User: The target is a bacterial 4-vinyl reductase (4VR) domain-containing protein, and the binder is an antibody Fv.

Target sequence: MAQFQAYSQQVMVNGQTVLSVINGMGAFKETAGKILQRHGLPTPQPTAWYPQQAWLNAFREIAETIGARTLTQIGASIPRSAKFPPGINNVEKALESIDVAYHLNHRGGEIGHYSFVKSGPTQAAMTCRNPYPCEFDRGLIEAVANQFKCAGSVVRVQHDSTKPCRAKQGDSCTYVISW

Starting design: VH: QVQLVQSGAEVKKPGSSVKVSCKASGGNINDFVISWVRQAPGQGLEWMGWIEPVNGVTNYAQKFQGRVIITADESSNTAYMELNSLKSEDTAVYYCAKSGPLDDGKIIWFVSLELDIWGQGTMVTVSS VL: DIVLTQTPLSLPVSLGDQASISCRSSQSVVDSEGDSYLHWYLQKPGQSPKLLIYKVSNRASGVPDRFSGSGSGTDFTLKISRVEAEDLGVYFCSQLVSINYLTFGAGTKLELK

In silico complex, binder last:
């Protein structure tokens, strides 16, 4: 399966990304901490680097133990644990910035991509080719879009079931976004 | 105390390439963002691009896209800038400079680019 | 079209004068939390540039308090309260803009009358 499998055992993720998962867990923070410890991540340090595969194994156990809805909340917590650069002031620019941020927080090998394609003034598609779970990426995309939407607009993020899916042996997922 | 030491001056012919090195000491290059900035004689500063050595992520100024390659080698603690298809207008001093990592406890979404330590510069002269 | 306009290009002074240098950005330099990414450098003759002020108003280590930065939005100012001989050289501002892109102003030469 493409989900939860690093592209290479040499790929590392920074501790701040791991900590953002913990901080997104709410009432389950202690349980997530124990899961991380079982996977060799007992006390993540923000500036340290950890094996992505260990992190992905913990992600899988969180999903199996606590529930897939938690993955969406974890994804949603990512932009809250970040600050966006000057000039990102709308949904389109914010969504385009996800791929760069993804690469800035990993090292050691191929990690895939977030590919943004605008399809209208307030419509786009995001193709996520990476080992992270579908619901994490949906939560991430939705939270980033909501942070930069105009007041009163409604963000919708739909998983396109007509395209490959990482949960169904595909290498990618495609999300249709409107705002 | 971090220092950046660059390779020596070079004289090149039009159409050739140059590769300038930037060796860090007093710190690990993987903890930095390394920018390359050039200055033609009597002119101002022109940013060329940066690399985050720890993950190999690069960003290049549009003017240099396709001609510049910025790399880093963790084992030698050294960054490199290669400029191809040299022209006489590429005659300049080439600087490497670092910015520090973000330590505000947030996920890295961009590089801050306050260039706090600069190399001594490498003069590249392009003449026929 | 990312432009950082620096004025004046040349600033003749006498030692002890107050000096003021302006930088105007064509785009916002403000991040999502309100920090502005406008920096100042001094390049003395024959030397590499040296960071002077970062994020508008923060003095870099070892920079005397006669240097101050201010501004907001797109308009920024560097002031020297009392120019000393060691302050002579070319001052550059820089900006970080979207897509992690850096640009420099054209420079202001601070020189004796």
């Amino acid at each position: 399966m493409a989900q939860f499998q690093a592209y290479s055992q040499q790929v590392m993720v920074n501790g701040q990304t791991v900590l953002s998962v913990i901080n997104g867990m709410g009432a389950f923070k202690e349980t997530a901490g124990k899961i991380l410890q079982r996977h060799g991540l007992p006390t993540p340090q923000p500036t340290a680097w950890y094996p992505q595969q260990a992190w992905l194994n913990a992600f899988r156990e969180i999903a199996e133990t606590i529930g897939a809805r938690t993955l969406t909340q974890i994804g949603a917590s990512i932009p809250r644990s970040a600050k966006f650069p000057p000039g990102i002031n709308n949904v389109e620019k914010a969504l385009e910035s996800i791929d760069v941020a993804y690469h800035l927080n990993h090292r050691g090998g191929e990690i895939g991509h977030y590919s943004f394609v605008k399809s209208g003034p307030t419509q786009a598609a995001m193709t996520c080719r990476n080992p992270y779970p579908c619901e994490f990426d949906r939560g991430l995309i939705e939270a980033v879009a909501n942070q930069f939407k105009c007041a009163g607009s409604v963000v919708r993020v739909q998983h396109d079931s007509t395209k490959p899916c990482r949960a169904k042996q595909g290498d990618s997922c495609t999300y249709v976004i409107s705002w | 105390q971090v220092q950046l030491v660059q390779s020596g001056a070079e004289v090149k012919k039009p159409g050739s390439s140059v590769k300038v090195s930037c060796k860090a000491s007093g710190g690990n290059i993987n903890d930095f963002v390394i920018s390359w900035v050039r200055q033609a004689p009597g002119q101002g500063l022109e940013w060329m691009g940066w690399i985050e050595p720890v993950n190999g992520v690069t960003n290049y100024a549009q003017k240099f896209q396709g001609r510049v390659i910025i790399t880093a080698d963790e084992s030698s603690n050294t960054a490199y800038m290669e400029l191809n298809s040299l022209k006489s207008e590429d005659t300049a001093v080439y600087y490497c400079a670092k910015s520090g990592p973000l330590d505000d406890g947030k996920i890295i979404w961009f590089v801050s680019l306050e260039l706090d330590i600069w190399g001594q510069g490498t003069m590249v002269t392009v003449s026929s | 079209d990312i432009v950082l306009t620096q004025t004046p290009l040349s600033l003749p002074v006498s030692l002890g004068d107050q000096a003021s240098i302006s930088c105007r950005s064509s785009q916002s330099v403000v991040d999502s939390e309100g920090d502005s990414y406008l920096h100042w450098y001094l390049q003395k003759p024959g030397q590499s540039p040296k960071l002077l002020i970062y994020k508008v108003s923060n003095r870099a280590s070892g920079v005397p308090d006669r240097f101050s930065g201010s501004g907001s939005g797109t308009d920024f100012t560097l002031k020297i309260s009392r120019v000393e001989a060691e302050d002579l050289g070319v001052y550059f501002c820089s900006q970080l803009v979207s897509i992690n892109y850096l640009t420099f102003g054209a420079g202001t030469k601070l020189e004796l009358k």

How does this design sit on the target?

Model: All structures and binding outcomes here are computed, not measured. Numbering runs sequentially along each chain.

Heavy-chain CDR-H3 lies against the target's helices. Its W109 nestles among target I78, A82, F84, I98 and A101 and hydrogen-bonds to S97, with heavy-chain I107, I108 and F110 alongside. Light-chain CDR-L1 and CDR-L3 meet the target loop from K83 to G87, where K83 forms salt bridges with heavy-chain D104 and light-chain D31 and D35. CDR-H2 reaches target H103 and R107.

User: What does light-chain E33G do?

Model: It comes out far behind the starting design in the prediction. In CDR-L1, E33 rests against target K83, which glycine only grazes. Light-chain S32 and L96 also lose their packing with target F84 and P86. Removing the side chain and freeing the backbone may loosen the loop.

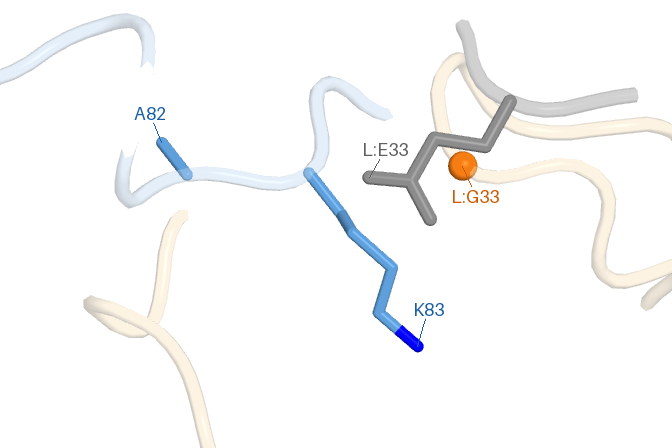
Light-chain E33G beside target A82 and K83, with the old side chain gray, the new one orange and target residues blue. Each close-up shows one of several predicted models, with close polar atoms joined by dashes; the description keeps to bonds found in a majority of the models.

User: How about heavy-chain F110W + light-chain V97D?

Model: The prediction puts the pair far behind. Heavy-chain F110 lies across target K83, F84 and P85; tryptophan keeps the last two and hydrogen-bonds to the K83 backbone. Light-chain position 97, in CDR-L3, only brushes target P86 before and after. A bulkier ring or a charge beside proline could be costly, but the effects cannot be separated.

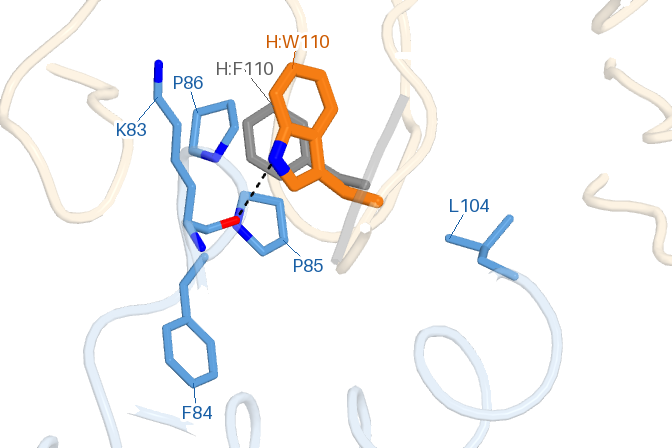
Heavy-chain F110W with target K83, F84, P85, P86 and L104.

User: And light-chain A60F?

Model: It comes out about level in the prediction, so the starting design remains the running best. Neither residue at this CDR-L2 position holds a contact with the target, which probably explains the indifference.

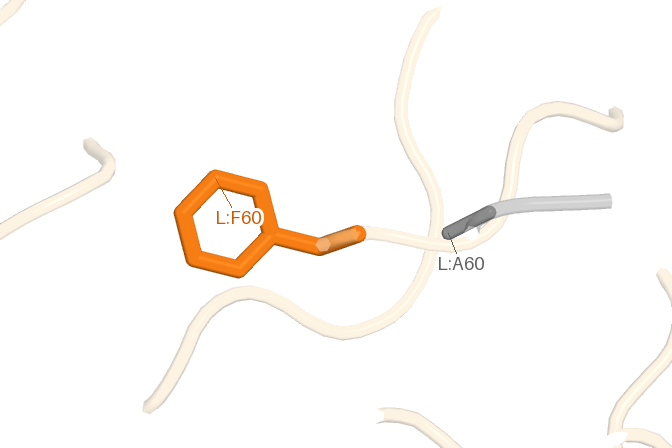
Light-chain A60F, with no target residue close enough to draw.

User: What happens with light-chain S32F?

Model: This design falls far behind in the prediction. S32 nestles against target F84 and hydrogen-bonds to its backbone, partly through its own backbone. Phenylalanine gives all that up and leans on target Q147, while light-chain S98 loses its backbone bond to target P86. The ring seems too large for the serine's place.

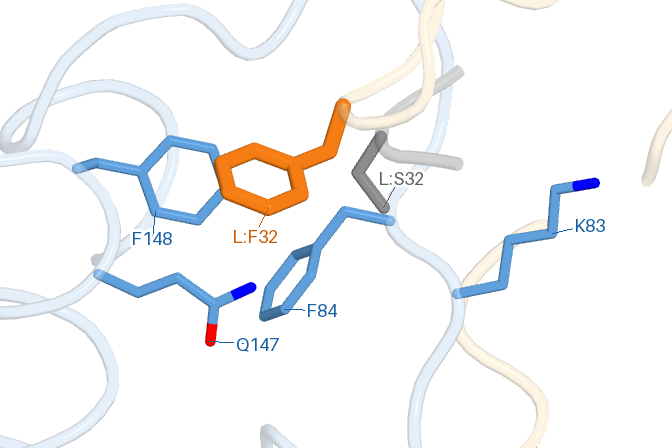
Light-chain S32F with target K83, F84, Q147 and F148.

User: What about heavy-chain G100P + light-chain V97P?

Model: Together they come out ahead in the prediction and become the running best. Heavy-chain position 100, in CDR-H3, makes no lasting target contact as either residue. Light-chain V97 only skims target P86, whereas P97 gains a backbone hydrogen bond with target G87. Light-chain I99 now meets target P85, though light-chain S98 loses its bond to P86. Proline restricts the backbone and may steady either loop, but neither substitution can take the credit alone.

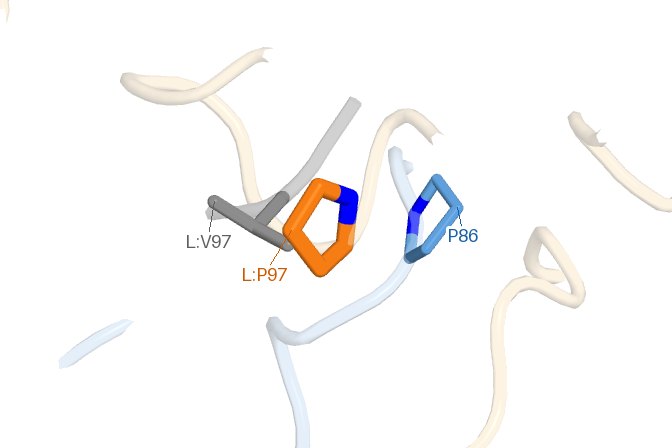
Light-chain V97P near target P86.

User: With both prolines carried forward, what does light-chain S28F do?

Model: It lands behind the running best in the prediction. In CDR-L1, S28 just brushes target P86, and phenylalanine finds no stable partner. Heavy-chain F110 and light-chain I99 actually gain contacts with P86, so the contacts do not explain the setback.

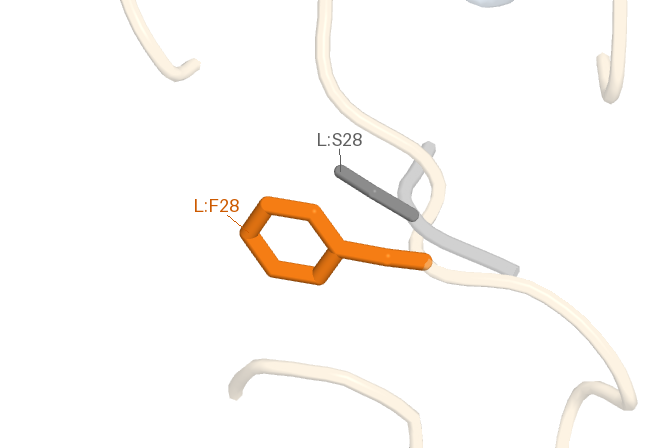
Light-chain S28F, with no target residue within drawing distance.

User: How does heavy-chain N55Y fare?

Model: In the prediction it comes out behind. In the running best, N55 hydrogen-bonds to the backbone of target H103 and L104 and rests against R107. Tyrosine instead lies against target H103, G109 and I111 and bonds to the G109 backbone, while heavy-chain D31 gains a salt bridge with target R107. These gains apparently fail to replace a compact amide suited to the backbone at the helix end.

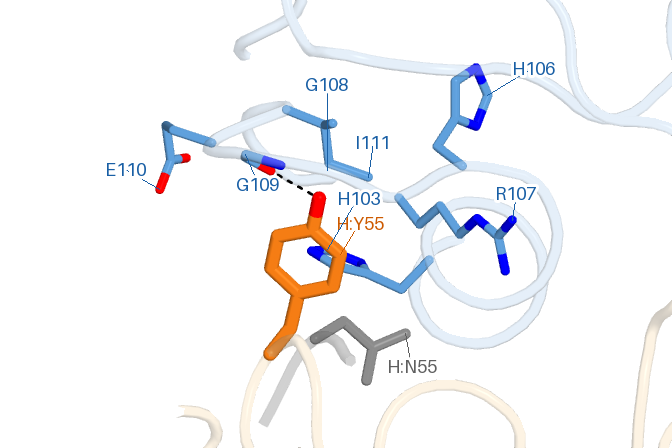
Heavy-chain N55Y, with the old binder laid onto the new pose, near target H103 and H106 through I111.

User: And light-chain S32N?

Model: The prediction places it behind the running best. Asparagine still touches target F84 and hydrogen-bonds to its backbone, but the backbone-to-backbone bond is gone. Even a modestly larger polar side chain may prevent that close approach.

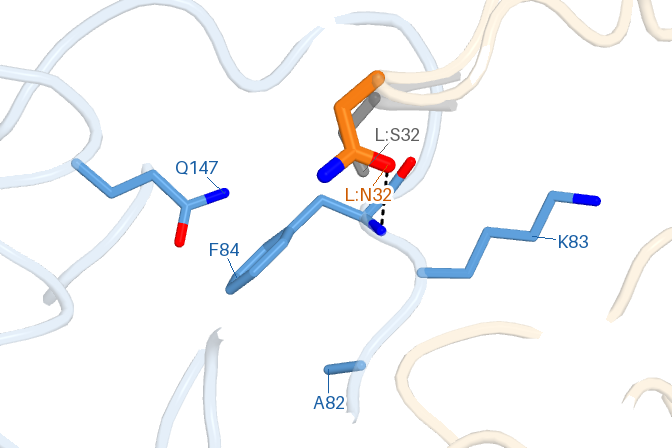
Light-chain S32N with target A82, K83, F84 and Q147.

User: What does light-chain E33P do?

Model: It comes out far behind in the prediction. Proline touches target K83 just as glutamate does, and CDR-H3 gains contacts, so the contacts alone do not account for this. Both glycine and proline remove a negative charge near K83 and change the backbone's preferences, and either effect could matter.

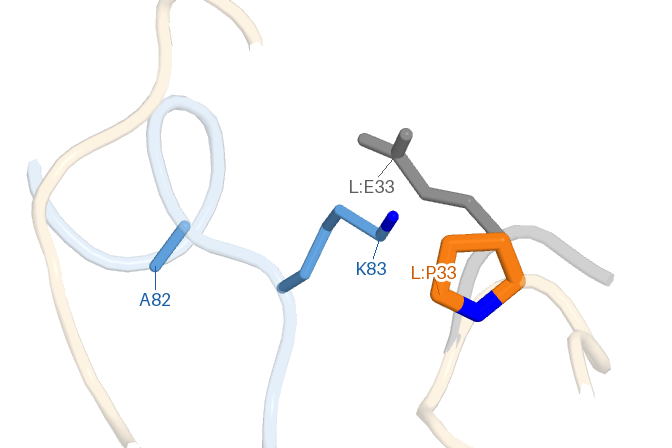
Light-chain E33P beside target A82 and K83.

User: How about heavy-chain F110W + light-chain S32A?

Model: This pair ends up far behind in the prediction. Heavy-chain W110 bonds to the target K83 backbone and stays against P85, but lacks phenylalanine's packing with K83 and F84. Light-chain A32 loses the serine's whole hold on target F84, suggesting that smallness is not enough without the hydroxyl. Since F110W is never tried alone, its share of the loss is uncertain.

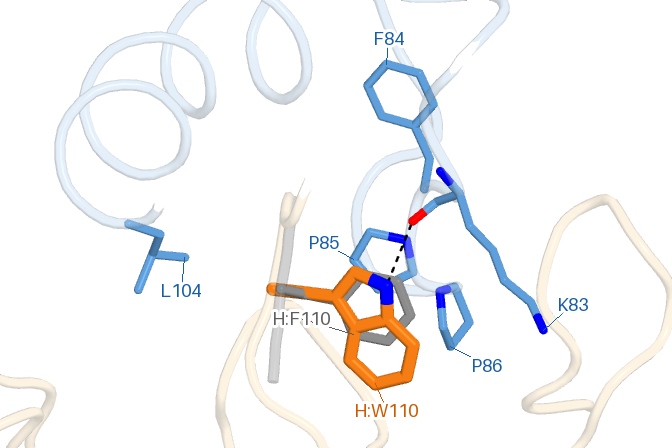
Heavy-chain F110W among target K83, F84, P85, P86 and L104.

User: What about heavy-chain I107M?

Model: The prediction has it roughly even with the running best, and it is not carried forward. Both residues touch target S20 and make a backbone bond with S81. Methionine trades target I78 for T17, A82 and N105. This spot appears to accept either hydrophobic shape while the backbone bond holds.

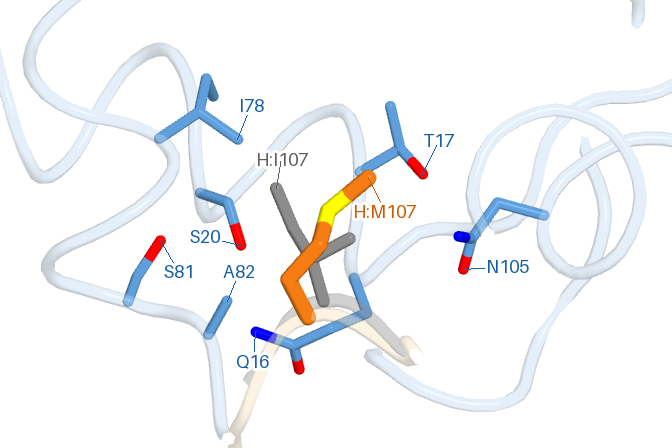
Heavy-chain I107M with target Q16, T17, S20, I78, S81, A82 and N105.

User: And light-chain D35W?

Model: That design comes out behind in the prediction. D35, in CDR-L1, forms a salt bridge with target K83, whereas tryptophan makes no lasting target contact. Light-chain K55 no longer sits close to the like-charged K83, but any relief seems too small to offset the lost pairing.

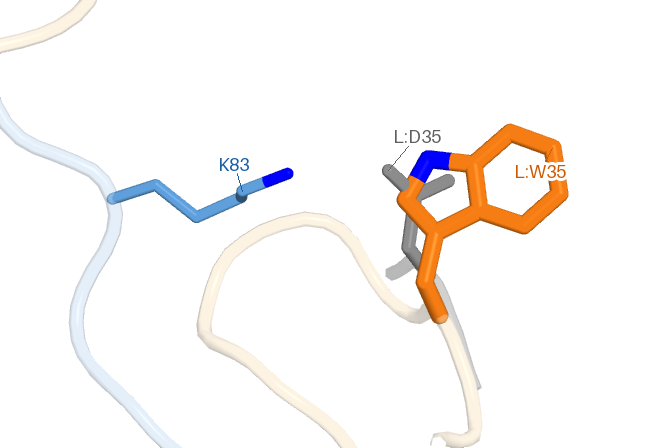
Light-chain D35W near target K83.

User: What happens with light-chain S32R?

Model: It finishes behind the running best in the prediction. Arginine leaves target F84 to hydrogen-bond with Q147 and lie against F148. Every replacement tried here loses the backbone-to-backbone bond with F84, and contacts farther away do not seem to compensate.

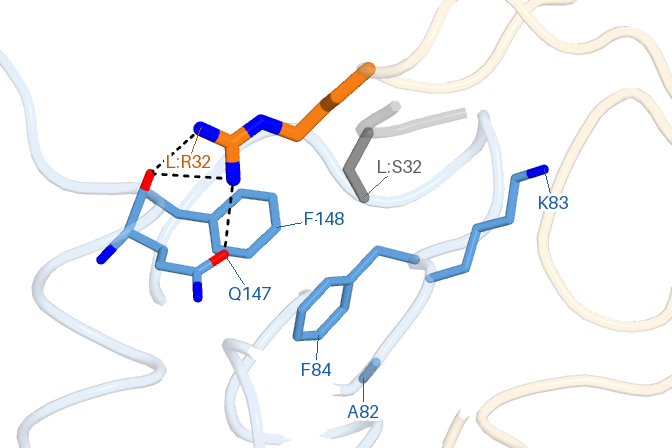
Light-chain S32R with target A82, K83, F84, Q147 and F148.

User: How does light-chain Y37H fare?

Model: It comes out ahead in the prediction and becomes the running best. In CDR-L1, Y37 hydrogen-bonds to target K83 and rests on P86. Histidine keeps only the P86 contact, while heavy-chain W109 gains target V144. The smaller ring may let the interface settle, but W109 also reaches V144 in designs that do not improve, so the cause is unclear.

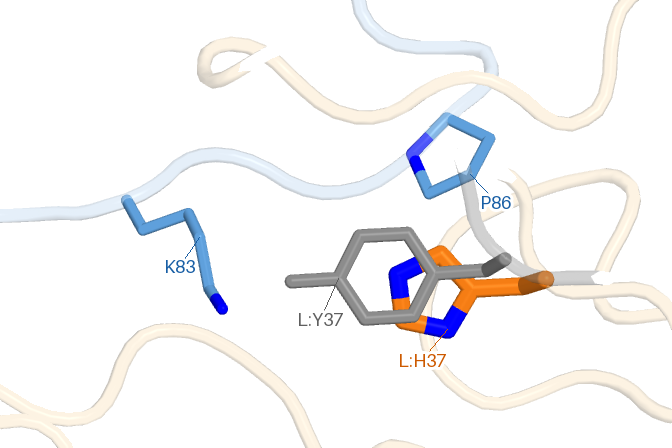
Light-chain Y37H with target K83 and P86.

User: With that histidine kept, what does heavy-chain E52Y do?

Model: The prediction puts it ahead, making it the running best. In CDR-H2, E52 only grazes target L104, and tyrosine lightly touches both L104 and W49. Heavy-chain V54 gains a backbone hydrogen bond to target R107, and heavy-chain framework residue E74 gains a salt bridge with it. An aromatic ring may suit these nonpolar neighbours better than a charge, helping the loop settle against R107.

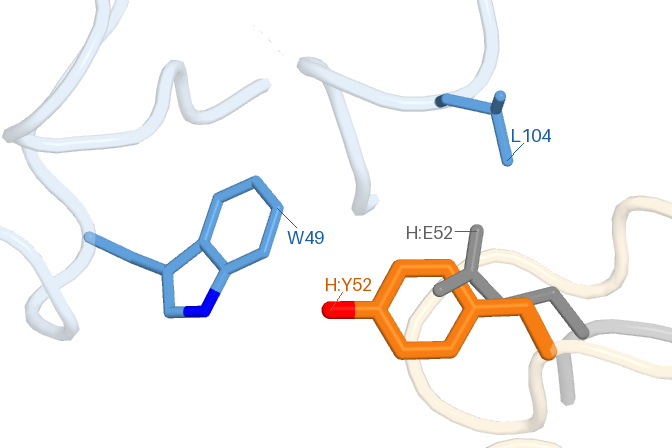
Heavy-chain E52Y near target W49 and L104.

User: Which design is best overall?

Model: The one with heavy-chain E52Y + G100P and light-chain Y37H + V97P. It comes out far ahead of the start in the prediction, with a confidently modelled interface.

Final design: VH: QVQLVQSGAEVKKPGSSVKVSCKASGGNINDFVISWVRQAPGQGLEWMGWIYPVNGVTNYAQKFQGRVIITADESSNTAYMELNSLKSEDTAVYYCAKSPPLDDGKIIWFVSLELDIWGQGTMVTVSS VL: DIVLTQTPLSLPVSLGDQASISCRSSQSVVDSEGDSHLHWYLQKPGQSPKLLIYKVSNRASGVPDRFSGSGSGTDFTLKISRVEAEDLGVYFCSQLPSINYLTFGAGTKLELK

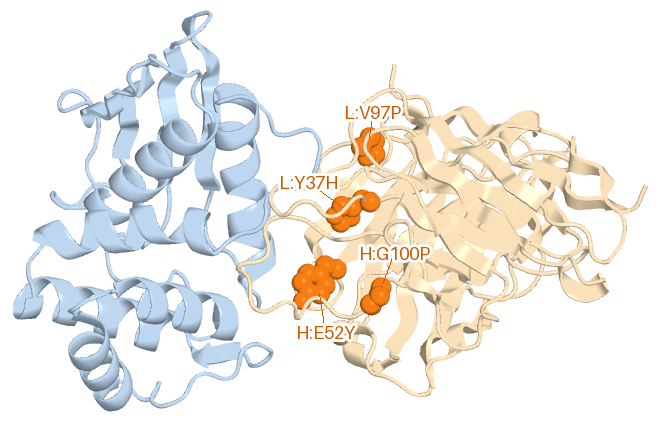
The whole final complex, with the target pale blue, the binder pale orange and side chains that differ from the start as orange spheres.

User: What does this target want from a binder?

Model: The predictions favor a hydrophobic CDR-H3 core, with heavy-chain W109 among target I78, F84, I98, A101 and V144, I108 against L104, and F110 across K83 to P85. Isoleucine or methionine serves at heavy-chain 107, whose backbone bonds to target S81.

Along the target's K83 to P86 loop, they favor light-chain serine at 32 for the F84 backbone and histidine over tyrosine at 37. They also favor acidic residues around K83: heavy-chain D104 and light-chain D31, E33 and D35, although the D35 salt bridge is absent from the final model. Near target L104 and R107, they favor heavy-chain asparagine at 55 and tyrosine at 52. Prolines at heavy-chain 100 and light-chain 97 are supported as a pair.

The predictions disfavor larger residues at light-chain 32, glycine or proline at light-chain 33, and bulky aromatics at light-chain 28 and 35 or heavy-chain 55. Heavy-chain F110W is suspect, though only seen in combination. New contacts tend not to pay when they displace the close backbone hydrogen bonds at target F84, H103 and L104.